Engineering an antibody Fv against a DUF5640 domain-containing protein

The target, a DUF5640 domain-containing protein: MNKTLILILTLLPLISFGQHLKYCESAKQVESYLSGQWRENNAESKTVYKYWFTKGKGHLSESEISENGEELIELEVQPFVEIIKYDGGFKIKFIYQYETWISELKYLNSSKLVLKRNGVETEFYKLYK

The starting Fv, with each chain numbered sequentially: VH: QVQLQESGPGLVKPSETLSLTCTVSGFSLDIGTFHWVRQAPGKGLEWLGVIYSIGGTTYNTPFTSRLTISVDTSKNQFSLKLSSVTAADTAVYYCARVAEEGKLHWGQGTLVTVSS VL: EIVLTQSPDFQSVTPKEKVTITCRASQSVRNYLHWYQQKPDQSPKLLIKHASTLASGIPSRFSGSGSGTDFTLTINSLEAEDAATYYCQQLYSKLSTFGQGTKLEIK

A model of the two together, with the target as the first chain:
Amino acid sequence: MNKTLILILTLLPLISFGQHLKYCESAKQVESYLSGQWRENNAESKTVYKYWFTKGKGHLSESEISENGEELIELEVQPFVEIIKYDGGFKIKFIYQYETWISELKYLNSSKLVLKRNGVETEFYKLYK
Amino acid sequence: QVQLQESGPGLVKPSETLSLTCTVSGFSLDIGTFHWVRQAPGKGLEWLGVIYSIGGTTYNTPFTSRLTISVDTSKNQFSLKLSSVTAADTAVYYCARVAEEGKLHWGQGTLVTVSS
Amino acid sequence: EIVLTQSPDFQSVTPKEKVTITCRASQSVRNYLHWYQQKPDQSPKLLIKHASTLASGIPSRFSGSGSGTDFTLTINSLEAEDAATYYCQQLYSKLSTFGQGTKLEIK
């Protein structure tokens, strides 16, 4: 009787652990999945985040969705990004002209991105055109 | 513990090159962005440009042909060179660093006078 | 080129009063605007980040508001040490600019 309860408890942590970076073992794989356009999973957000990687450098641009929802208006904010591999996974360094921070890459696949900064997780979904 | 210190000649002749160095102590130059700002006597602040820790520079439009900002990570220094100076370049020059989480550190400033 | 215009250029103020300084941008800078305090012969000191976020170690009598093109710095109960020149700076463009400054003096 007690063995069944122990088995259930040991499975839950394993399932949670397998969701962090299921398909990414290298910085190049992270770059591949991250490339493209993302929106925060928050109904109030109007910002679209675009990542791309060229010549060994990562780039980020921010755009706003227009009032009619049909156009993206690119903002002048043009940070650089850097993928950092460590023993526990990956981090992303964001280098704005007047602000720099590092977020933990908690989850990334072809449609979902989760970043953690200062204890707060933020979820993004990928936009398809 | 984090300090920025500007150094260089206090007097520069017209048409010559103004050269300043900012020495950083208490952290490495491999993180953040590094800025130069100046202030002519009795005037406001003027942003000159930035160099990123990962490389790349941006210079304010009036200075694109005269200004060079560089970094030497082995010496924990970043530098400014401004060519073809005139009396209008007389100012207090500040170096500044933007660190993680937007922490901002300023040097104390150094007066550079452009005079014959 | 994004021009920042501060108002007023100069104000003589009485201790304990509320003081309002404005900064108007020639085009939207969203919330990418900082406020600085500078006393004579000192480096600028960051007061407000991103229009409304109080910088570390800054007294709560300082506050910032606004977005887009119109921004306000407020000192809710002026103290004698607040006599200084105040600058706004936009960080929206990669070519950053400062306002012309607002000088506060104590009556």
């Amino acid at each position: 009787m007690n063995k069944t309860l122990i088995l259930i408890l040991t499975l839950l942590p394993l399932i949670s652990f397998g969701q962090h970076l299921k398909y990414c073992e290298s910085a190049k794989q992270v770059e591949s999945y991250l490339s493209g356009q993302w929106r925060e999973n928050n109904a109030e957000s109007k910002t679209v985040y675009k990542y791309w990687f060229t010549k060994g450098k990562g780039h980020l641009s921010e755009s706003e969705i227009s009032e009619n929802g049909e156009e993206l208006i690119e903002l002048e904010v043009q940070p650089f990004v850097e993928i950092i591999k460590y023993d526990g996974g990956f981090k992303i360094k964001f280098i704005y002209q007047y602000e720099t921070w590092i977020s933990e890459l908690k989850y990334l696949n072809s449609s979902k991105l989760v970043l953690k900064r200062n204890g707060v997780e933020t979820e993004f979904y990928k936009l398809y055109k | 513990q984090v300090q920025l210190q500007e150094s260089g000649p206090g007097l520069v002749k017209p048409s010559e090159t103004l050269s300043l160095t900012c020495t950083v102590s208490g952290f490495s130059l491999d993180i953040g962005t590094f800025h130069w700002v100046r202030q002519a006597p009795g005037k406001g602040l003027e942003w000159l440009g930035v160099i990123y820790s990962i490389g790349g520079t941006t210079y304010n439009t009036p200075f694109t042909s005269r200004l060079t900002i560089s970094v030497d990570t082995s010496k924990n220094q970043f530098s400014l060179k401004l060519s073809s100076v005139t009396a209008a370049d007389t100012a207090v020059y500040y170096c500044a660093r933007v660190a993680e989480e937007g922490k901002l550190h300023w040097g104390q400033g150094t007066l550079v006078t452009v005079s014959s | 080129e994004i021009v920042l215009t501060q108002s007023p250029d100069f104000q003589s103020v009485t201790p304990k009063e509320k003081v309002t300084i404005t900064c108007r941008a020639s085009q939207s800078v969203r919330n990418y605007l900082h406020w600085y305090q500078q006393k004579p012969d000192q480096s600028p000191k960051l007061l407000i980040k991103h229009a409304s976020t109080l910088a570390s170690g800054i007294p709560s009598r300082f506050s910032g508001s606004g977005s887009g093109t119109d921004f306000t710095l407020t000192i809710n109960s002026l103290e004698a040490e607040d006599a200084a020149t105040y600058y706004c700076q936009q960080l929206y463009s990669k070519l950053s600019t400062f306002g012309q400054g607002t000088k506060l003096e104590i009556k």

All structures here were predicted, and every binding outcome was computed from them rather than measured.

1. For this binder, heavy-chain Y52F + light-chain L91A was predicted to be roughly binding-neutral. Lacking the hydroxyl, F52 lost a hydrogen bond to target Q97 but still lay against target F80, I95 and Q97. The smaller A91 kept contact with target Y98, now joined by light-chain H34, and light-chain Y92 gained a backbone hydrogen bond with target V77. Gains may have offset losses. The starting design remained the running best.

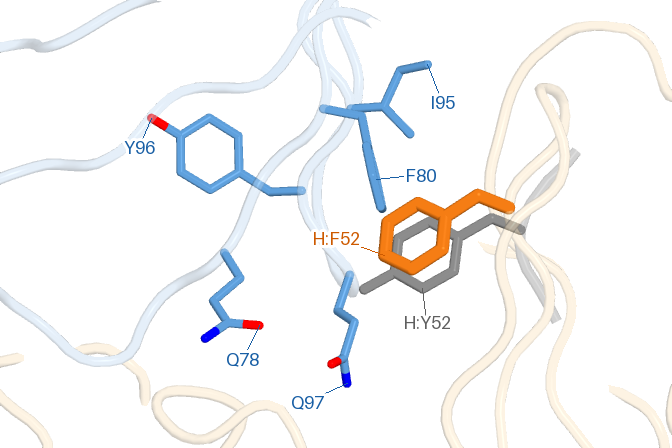
Heavy-chain Y52F, with the old side chain in gray, the new one in orange, and target residues including F80, I95 and Q97 in blue. Each close-up shows one of several predicted models, with close polar atoms joined by dashes; the text counts only contacts that most of the models share.

2. After heavy-chain Y52W + heavy-chain V98G, predicted binding appeared greatly reduced. Y52 had rested against target F80, I95 and Q97, and V98 against target Y98. The variant could not be placed reliably on the target, so its contacts were unknown. Tryptophan may have been too bulky, or glycine may have left a hollow beside target Y98. Neither edit was kept.

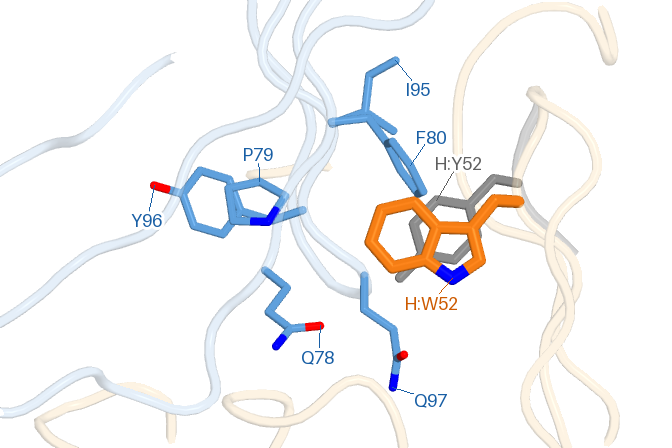
Heavy-chain Y52W, laid onto the earlier design's pose near target F80, I95 and Q97.

3. The heavy-chain T33H + light-chain S96N variant's modelled affinity seemed far lower than that of the running best. T33 had touched target Q97 and hydrogen-bonded to its backbone, while S96 had touched and hydrogen-bonded to target Y98. No dependable complex emerged, possibly because one or both of these small hydroxyl residues occupied a space too tight for its replacement. Both edits were dropped.

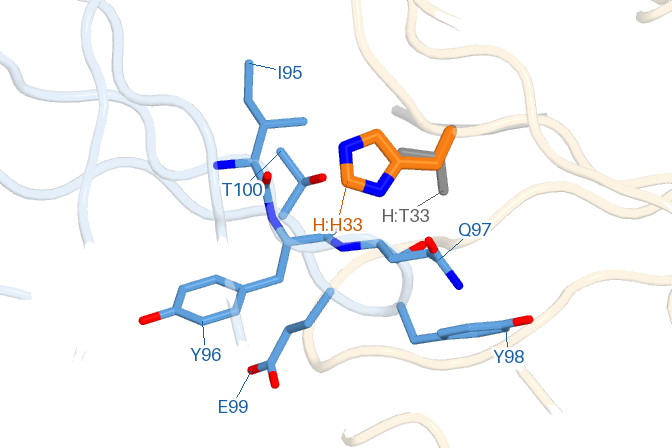
Heavy-chain T33H, superimposed on the earlier design's pose beside target Y96, Q97 and Y98.

4. Under light-chain L91F + light-chain S93T, predicted binding was greatly improved. F91 packed against target Y98, as leucine had, but offered an aromatic ring to the tyrosine. T93 exchanged serine's hydrogen bond to target E76 for a packing contact. Elsewhere, heavy-chain I31 settled against target K93, T100 and I102, and heavy-chain Y52 lost its hydrogen bond to target Q97. Neither edit could be credited alone, and both entered the new running best.

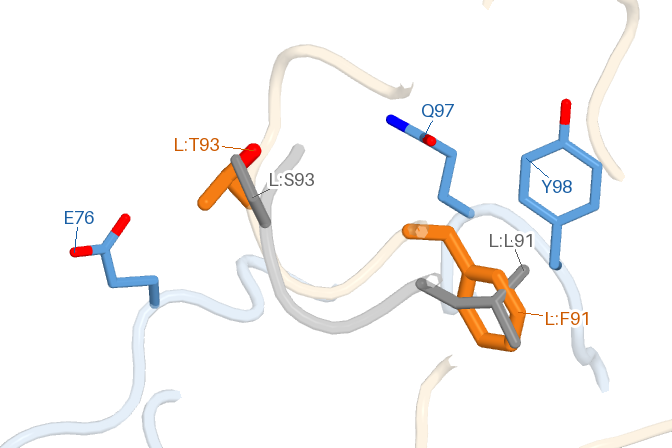
Light-chain L91F + light-chain S93T, with target E76, Q97 and Y98.

5. For this binder, light-chain F91V was predicted to hinder binding. Valine still reached target Y98, and light-chain S96 gained packing there, but heavy-chain I54 lost its contact with target K57, and light-chain Y92 its packing against target V77. Since leucine and alanine had fared alike in the paired edits of variant 1, the aromatic ring probably mattered more than size alone. F91 was retained.

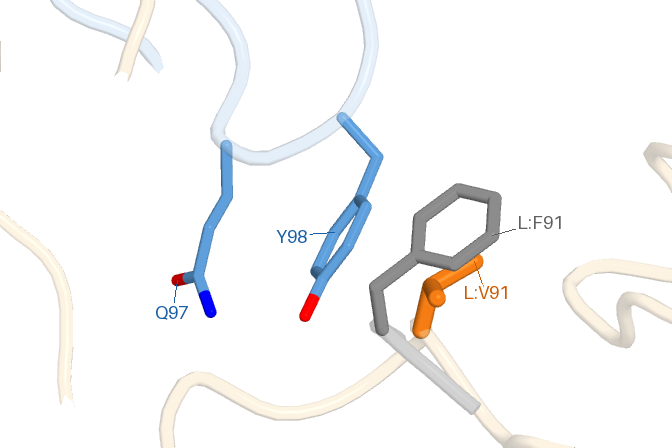
Light-chain F91V, beside target Q97 and Y98.

6. After heavy-chain D30L + light-chain Y32G, computed binding appeared sharply reduced. D30 had hydrogen-bonded to target K93 through its backbone, and Y32 had leaned on target V77. Leucine could in principle keep a backbone bond, whereas glycine could not replace a ring's packing, but without a trustworthy model of the complex the cause stayed open. The running best was unchanged.

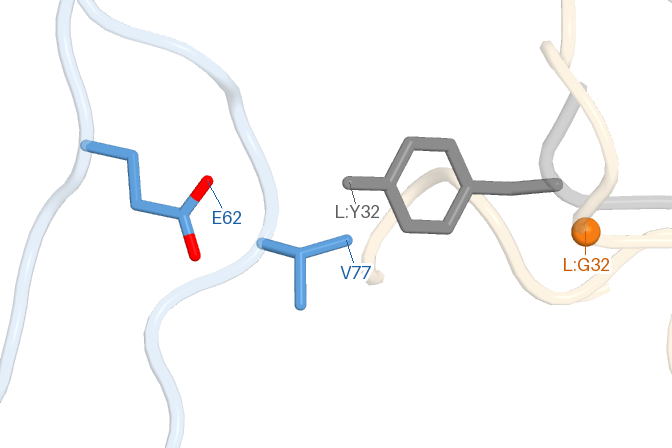
Light-chain Y32G, with target E62 and V77.

7. The heavy-chain G55A + heavy-chain G102K variant's predicted affinity seemed far below that of the running best. G55 had only grazed target K57, and G102 target Y98, E99 and T100. Such slight contacts did not explain the loss, and the variant's placement was uncertain. Either loop may have needed glycine's small size or backbone freedom. Both glycines stayed.

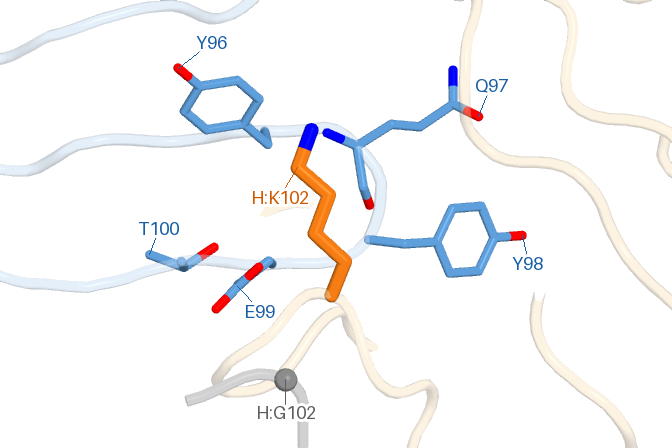
Heavy-chain G102K, laid onto the earlier design's pose near target Y98, E99 and T100.

8. Under light-chain Y92K + light-chain K94G, modelled binding was severely impaired. Y92 had packed along target L75, E76 and V77 and hydrogen-bonded to the backbone of the last two, whereas K92 merely brushed target E74 and E76. G94 kept the backbone hydrogen bond to target Q97 but lost lysine's packing against target Q78. Light-chain Y32 also shifted from target V77 to L75, a contact that light-chain R30 lost. Placing a positive charge near the target's glutamates apparently could not repay the lost packing, and the pair was discarded.

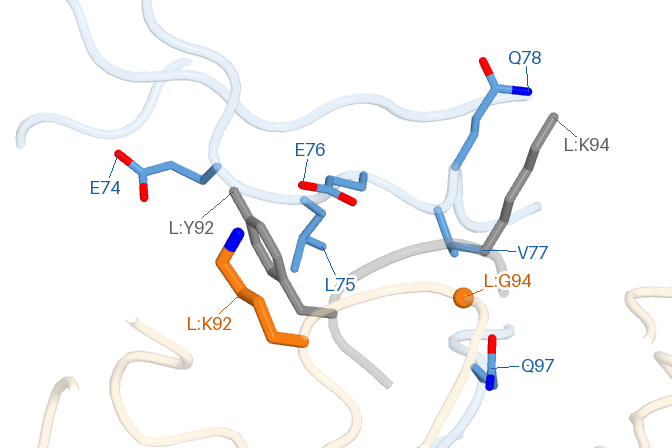
Light-chain Y92K + light-chain K94G, with target E74 through Q78 and Q97.

9. For this binder, heavy-chain H35N + light-chain S96Y was predicted to hinder binding greatly. H35 had packed against and hydrogen-bonded to both target Q97 and Y98, while S96 had sat at the edge of contact with them. The variant gave no convincing bound arrangement. Asparagine may have been too short to bridge the pair, or tyrosine too large to fit beside it. Neither edit was carried forward.

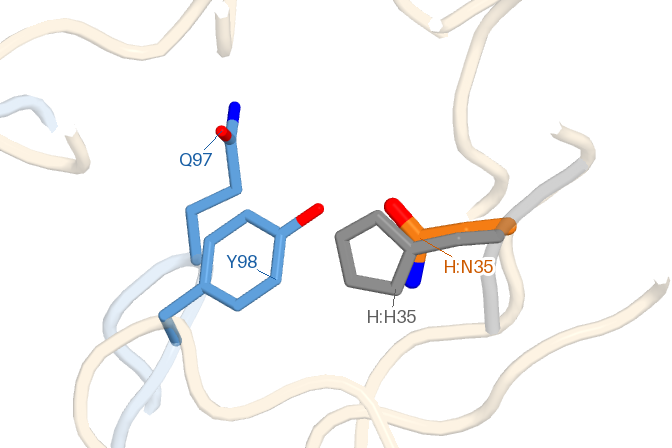
Heavy-chain H35N, superimposed on the earlier design's pose with target Q97 and Y98.

10. After heavy-chain Y52F + heavy-chain I54T, expected binding appeared much reduced. Y52 had covered target F80, I95 and Q97, and I54 target K57, F80 and E82. The new contacts could not be assigned with confidence. Because Y52F had been tolerated in variant 1, suspicion fell on the smaller, more polar T54, although the backgrounds differed. The running best stood.

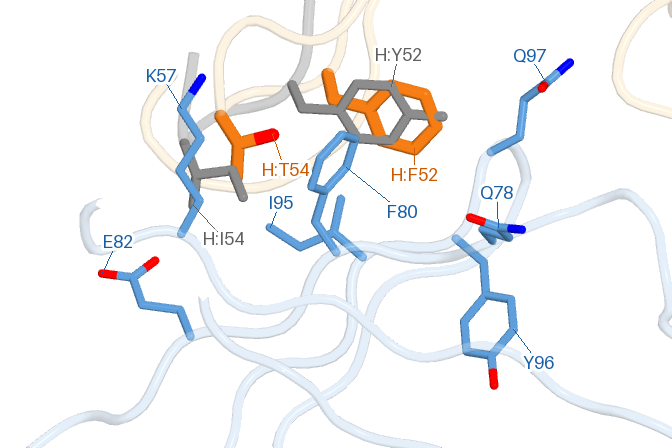
Heavy-chain Y52F + heavy-chain I54T, with target K57, F80, E82, I95 and Q97.

11. The heavy-chain I54T + light-chain T93S variant's computed affinity seemed lower than that of the running best. T54 held on to target F80 but no longer reached target K57 or E82, and S93 returned from packing against target E76 to hydrogen-bonding with it. Each edit removed nonpolar surface, so either could have contributed. Both were set aside.

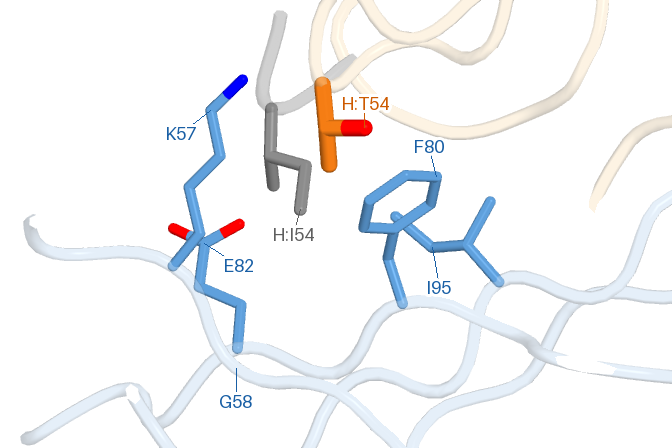
Heavy-chain I54T, near target K57, F80 and E82.

12. Under heavy-chain I54T + light-chain S96T, predicted binding was strongly impaired. The edits altered I54, which had spanned target K57, F80 and E82, and S96, which had lightly touched target Q97 and Y98. No reliable structure showed what replaced those contacts. Every variant carrying I54T had fared worse, suggesting a preference for isoleucine, although that edit was never made alone. Neither edit was adopted here.

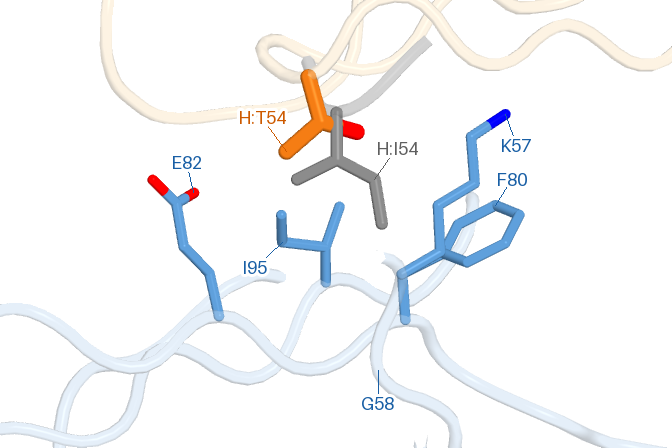
Heavy-chain I54T, with target K57, F80, E82 and I95.

13. For this binder, heavy-chain G56E + light-chain S96T was predicted to help binding. Where glycine had scarcely reached target K57, E56 formed a salt bridge with it and packed against both it and target F80. T96 pressed more closely on target Y98 than serine had. The gains apparently outweighed the lost packing of heavy-chain I54 against target K57 and of light-chain Y92 against target V77. This variant became the running best.

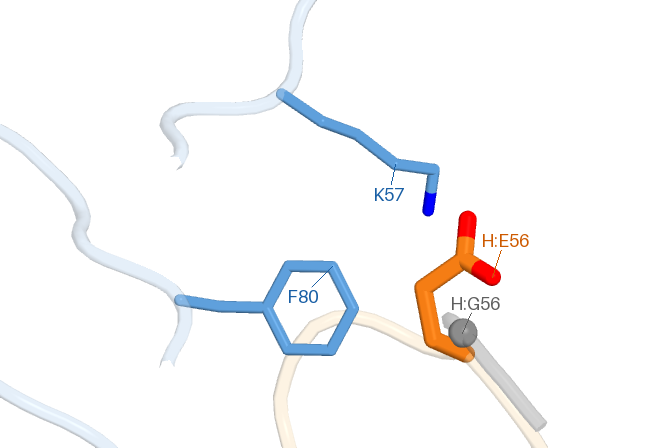
Heavy-chain G56E, beside target K57 and F80.

14. After heavy-chain E56Q, modelled binding appeared greatly reduced. Glutamine kept the packing against target F80, but a hydrogen bond replaced the salt bridge and packing with target K57. Heavy-chain I54 also lost contact with target E82. As glutamine is nearly glutamate's shape but neutral, the negative charge was probably what mattered. E56 was kept.

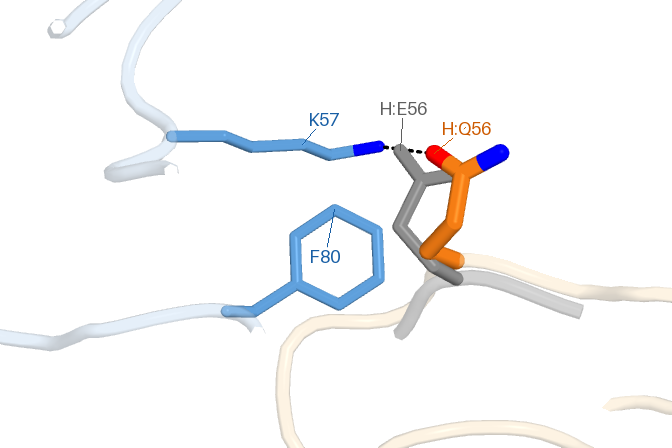
Heavy-chain E56Q, beside target K57 and F80.

15. The heavy-chain I31Q variant's predicted affinity seemed far lower than that of the running best. Isoleucine had nestled among target K93, T100, W101 and I102, whereas glutamine only skimmed K93. The backbone hydrogen bonds from heavy-chain A99 and E100 to target T100 disappeared too, as did the contact of heavy-chain I54 with target E82. A branched hydrophobic residue probably both filled this patch and steadied the neighbouring loop, and I31 stayed.

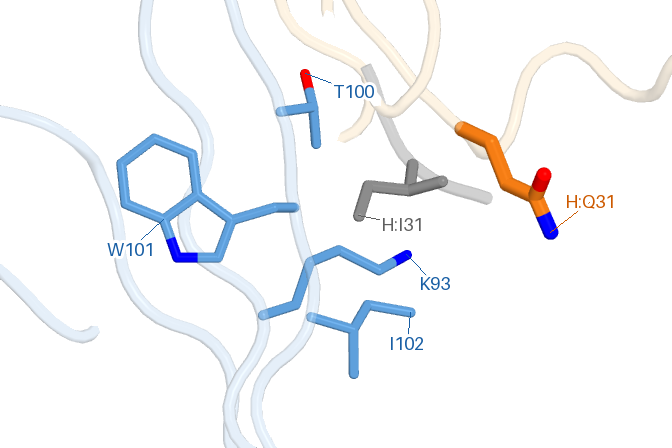
Heavy-chain I31Q, with target K93, T100, W101 and I102.

16. Under light-chain T96S, computed binding was improved. Threonine had packed against target Y98, while serine made only marginal contact with target Q97 and Y98, so the contacts did not explain the gain. The extra methyl group may have been a poor fit in a confined space. This variant became the running best, and since it differed from variant 4 only by heavy-chain G56E, that edit accounted for the advance in variant 13.

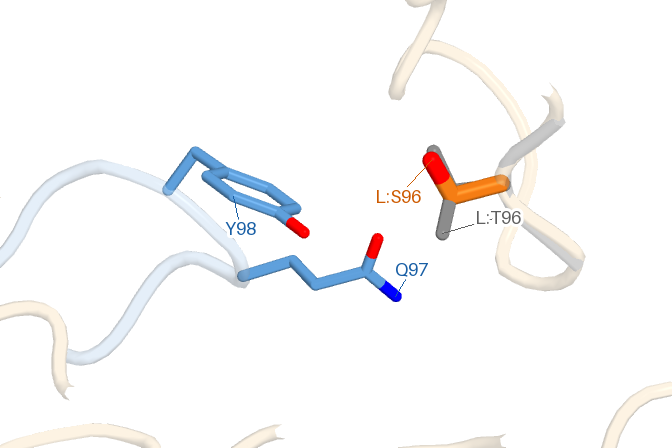
Light-chain T96S, beside target Q97 and Y98.

The best design overall was variant 16: VH: QVQLQESGPGLVKPSETLSLTCTVSGFSLDIGTFHWVRQAPGKGLEWLGVIYSIGETTYNTPFTSRLTISVDTSKNQFSLKLSSVTAADTAVYYCARVAEEGKLHWGQGTLVTVSS VL: EIVLTQSPDFQSVTPKEKVTITCRASQSVRNYLHWYQQKPDQSPKLLIKHASTLASGIPSRFSGSGSGTDFTLTINSLEAEDAATYYCQQFYTKLSTFGQGTKLEIK

It carried heavy-chain G56E + light-chain L91F + light-chain S93T, had a confidently modelled interface, and was predicted to bind far better than the starting design.

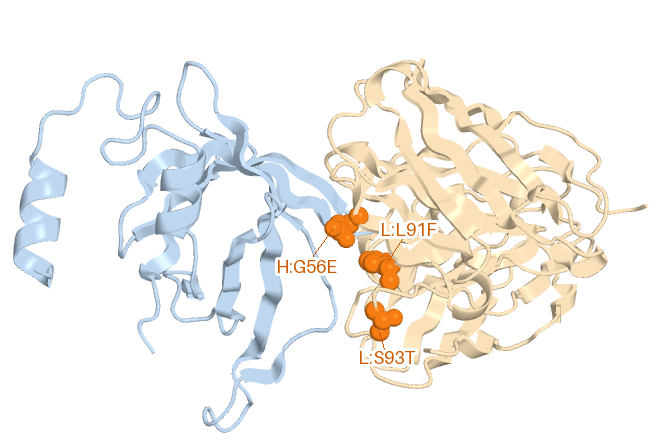
The whole final complex, with the target in pale blue, the binder in pale orange, and the side chains that differ from the start as orange spheres.

The predictions favored a binder that enclosed target Q97 and Y98. Heavy-chain T33 and H35 and light-chain Q89 supplied hydrogen bonds there, and heavy-chain V50 and V98 supplied nonpolar packing. Beside target Y98, an aromatic ring was preferred at light-chain position 91 and a small serine at light-chain position 96.

Around that centre, the clearest preferences were a negative charge at heavy-chain position 56, facing target K57, and a branched hydrophobic side chain at heavy-chain position 31, against target K93, T100 and I102. Paired edits gave less direct support to an aromatic residue at heavy-chain position 52 and isoleucine at 54, both over target F80, and to light-chain Y32, Y92 and T93 along target L75 to V77. Salt bridges from heavy-chain E101 to target R117 and from light-chain R30 to target E64 were present in the best design but were never tested.

The predictions disfavored neutralizing heavy-chain E56, making heavy-chain I31 polar, replacing light-chain F91 with valine, and enlarging light-chain S96. They also disfavored the combinations that cut packing side chains back to glycine, put threonine at heavy-chain position 54, or added side chains at heavy-chain G55 and G102.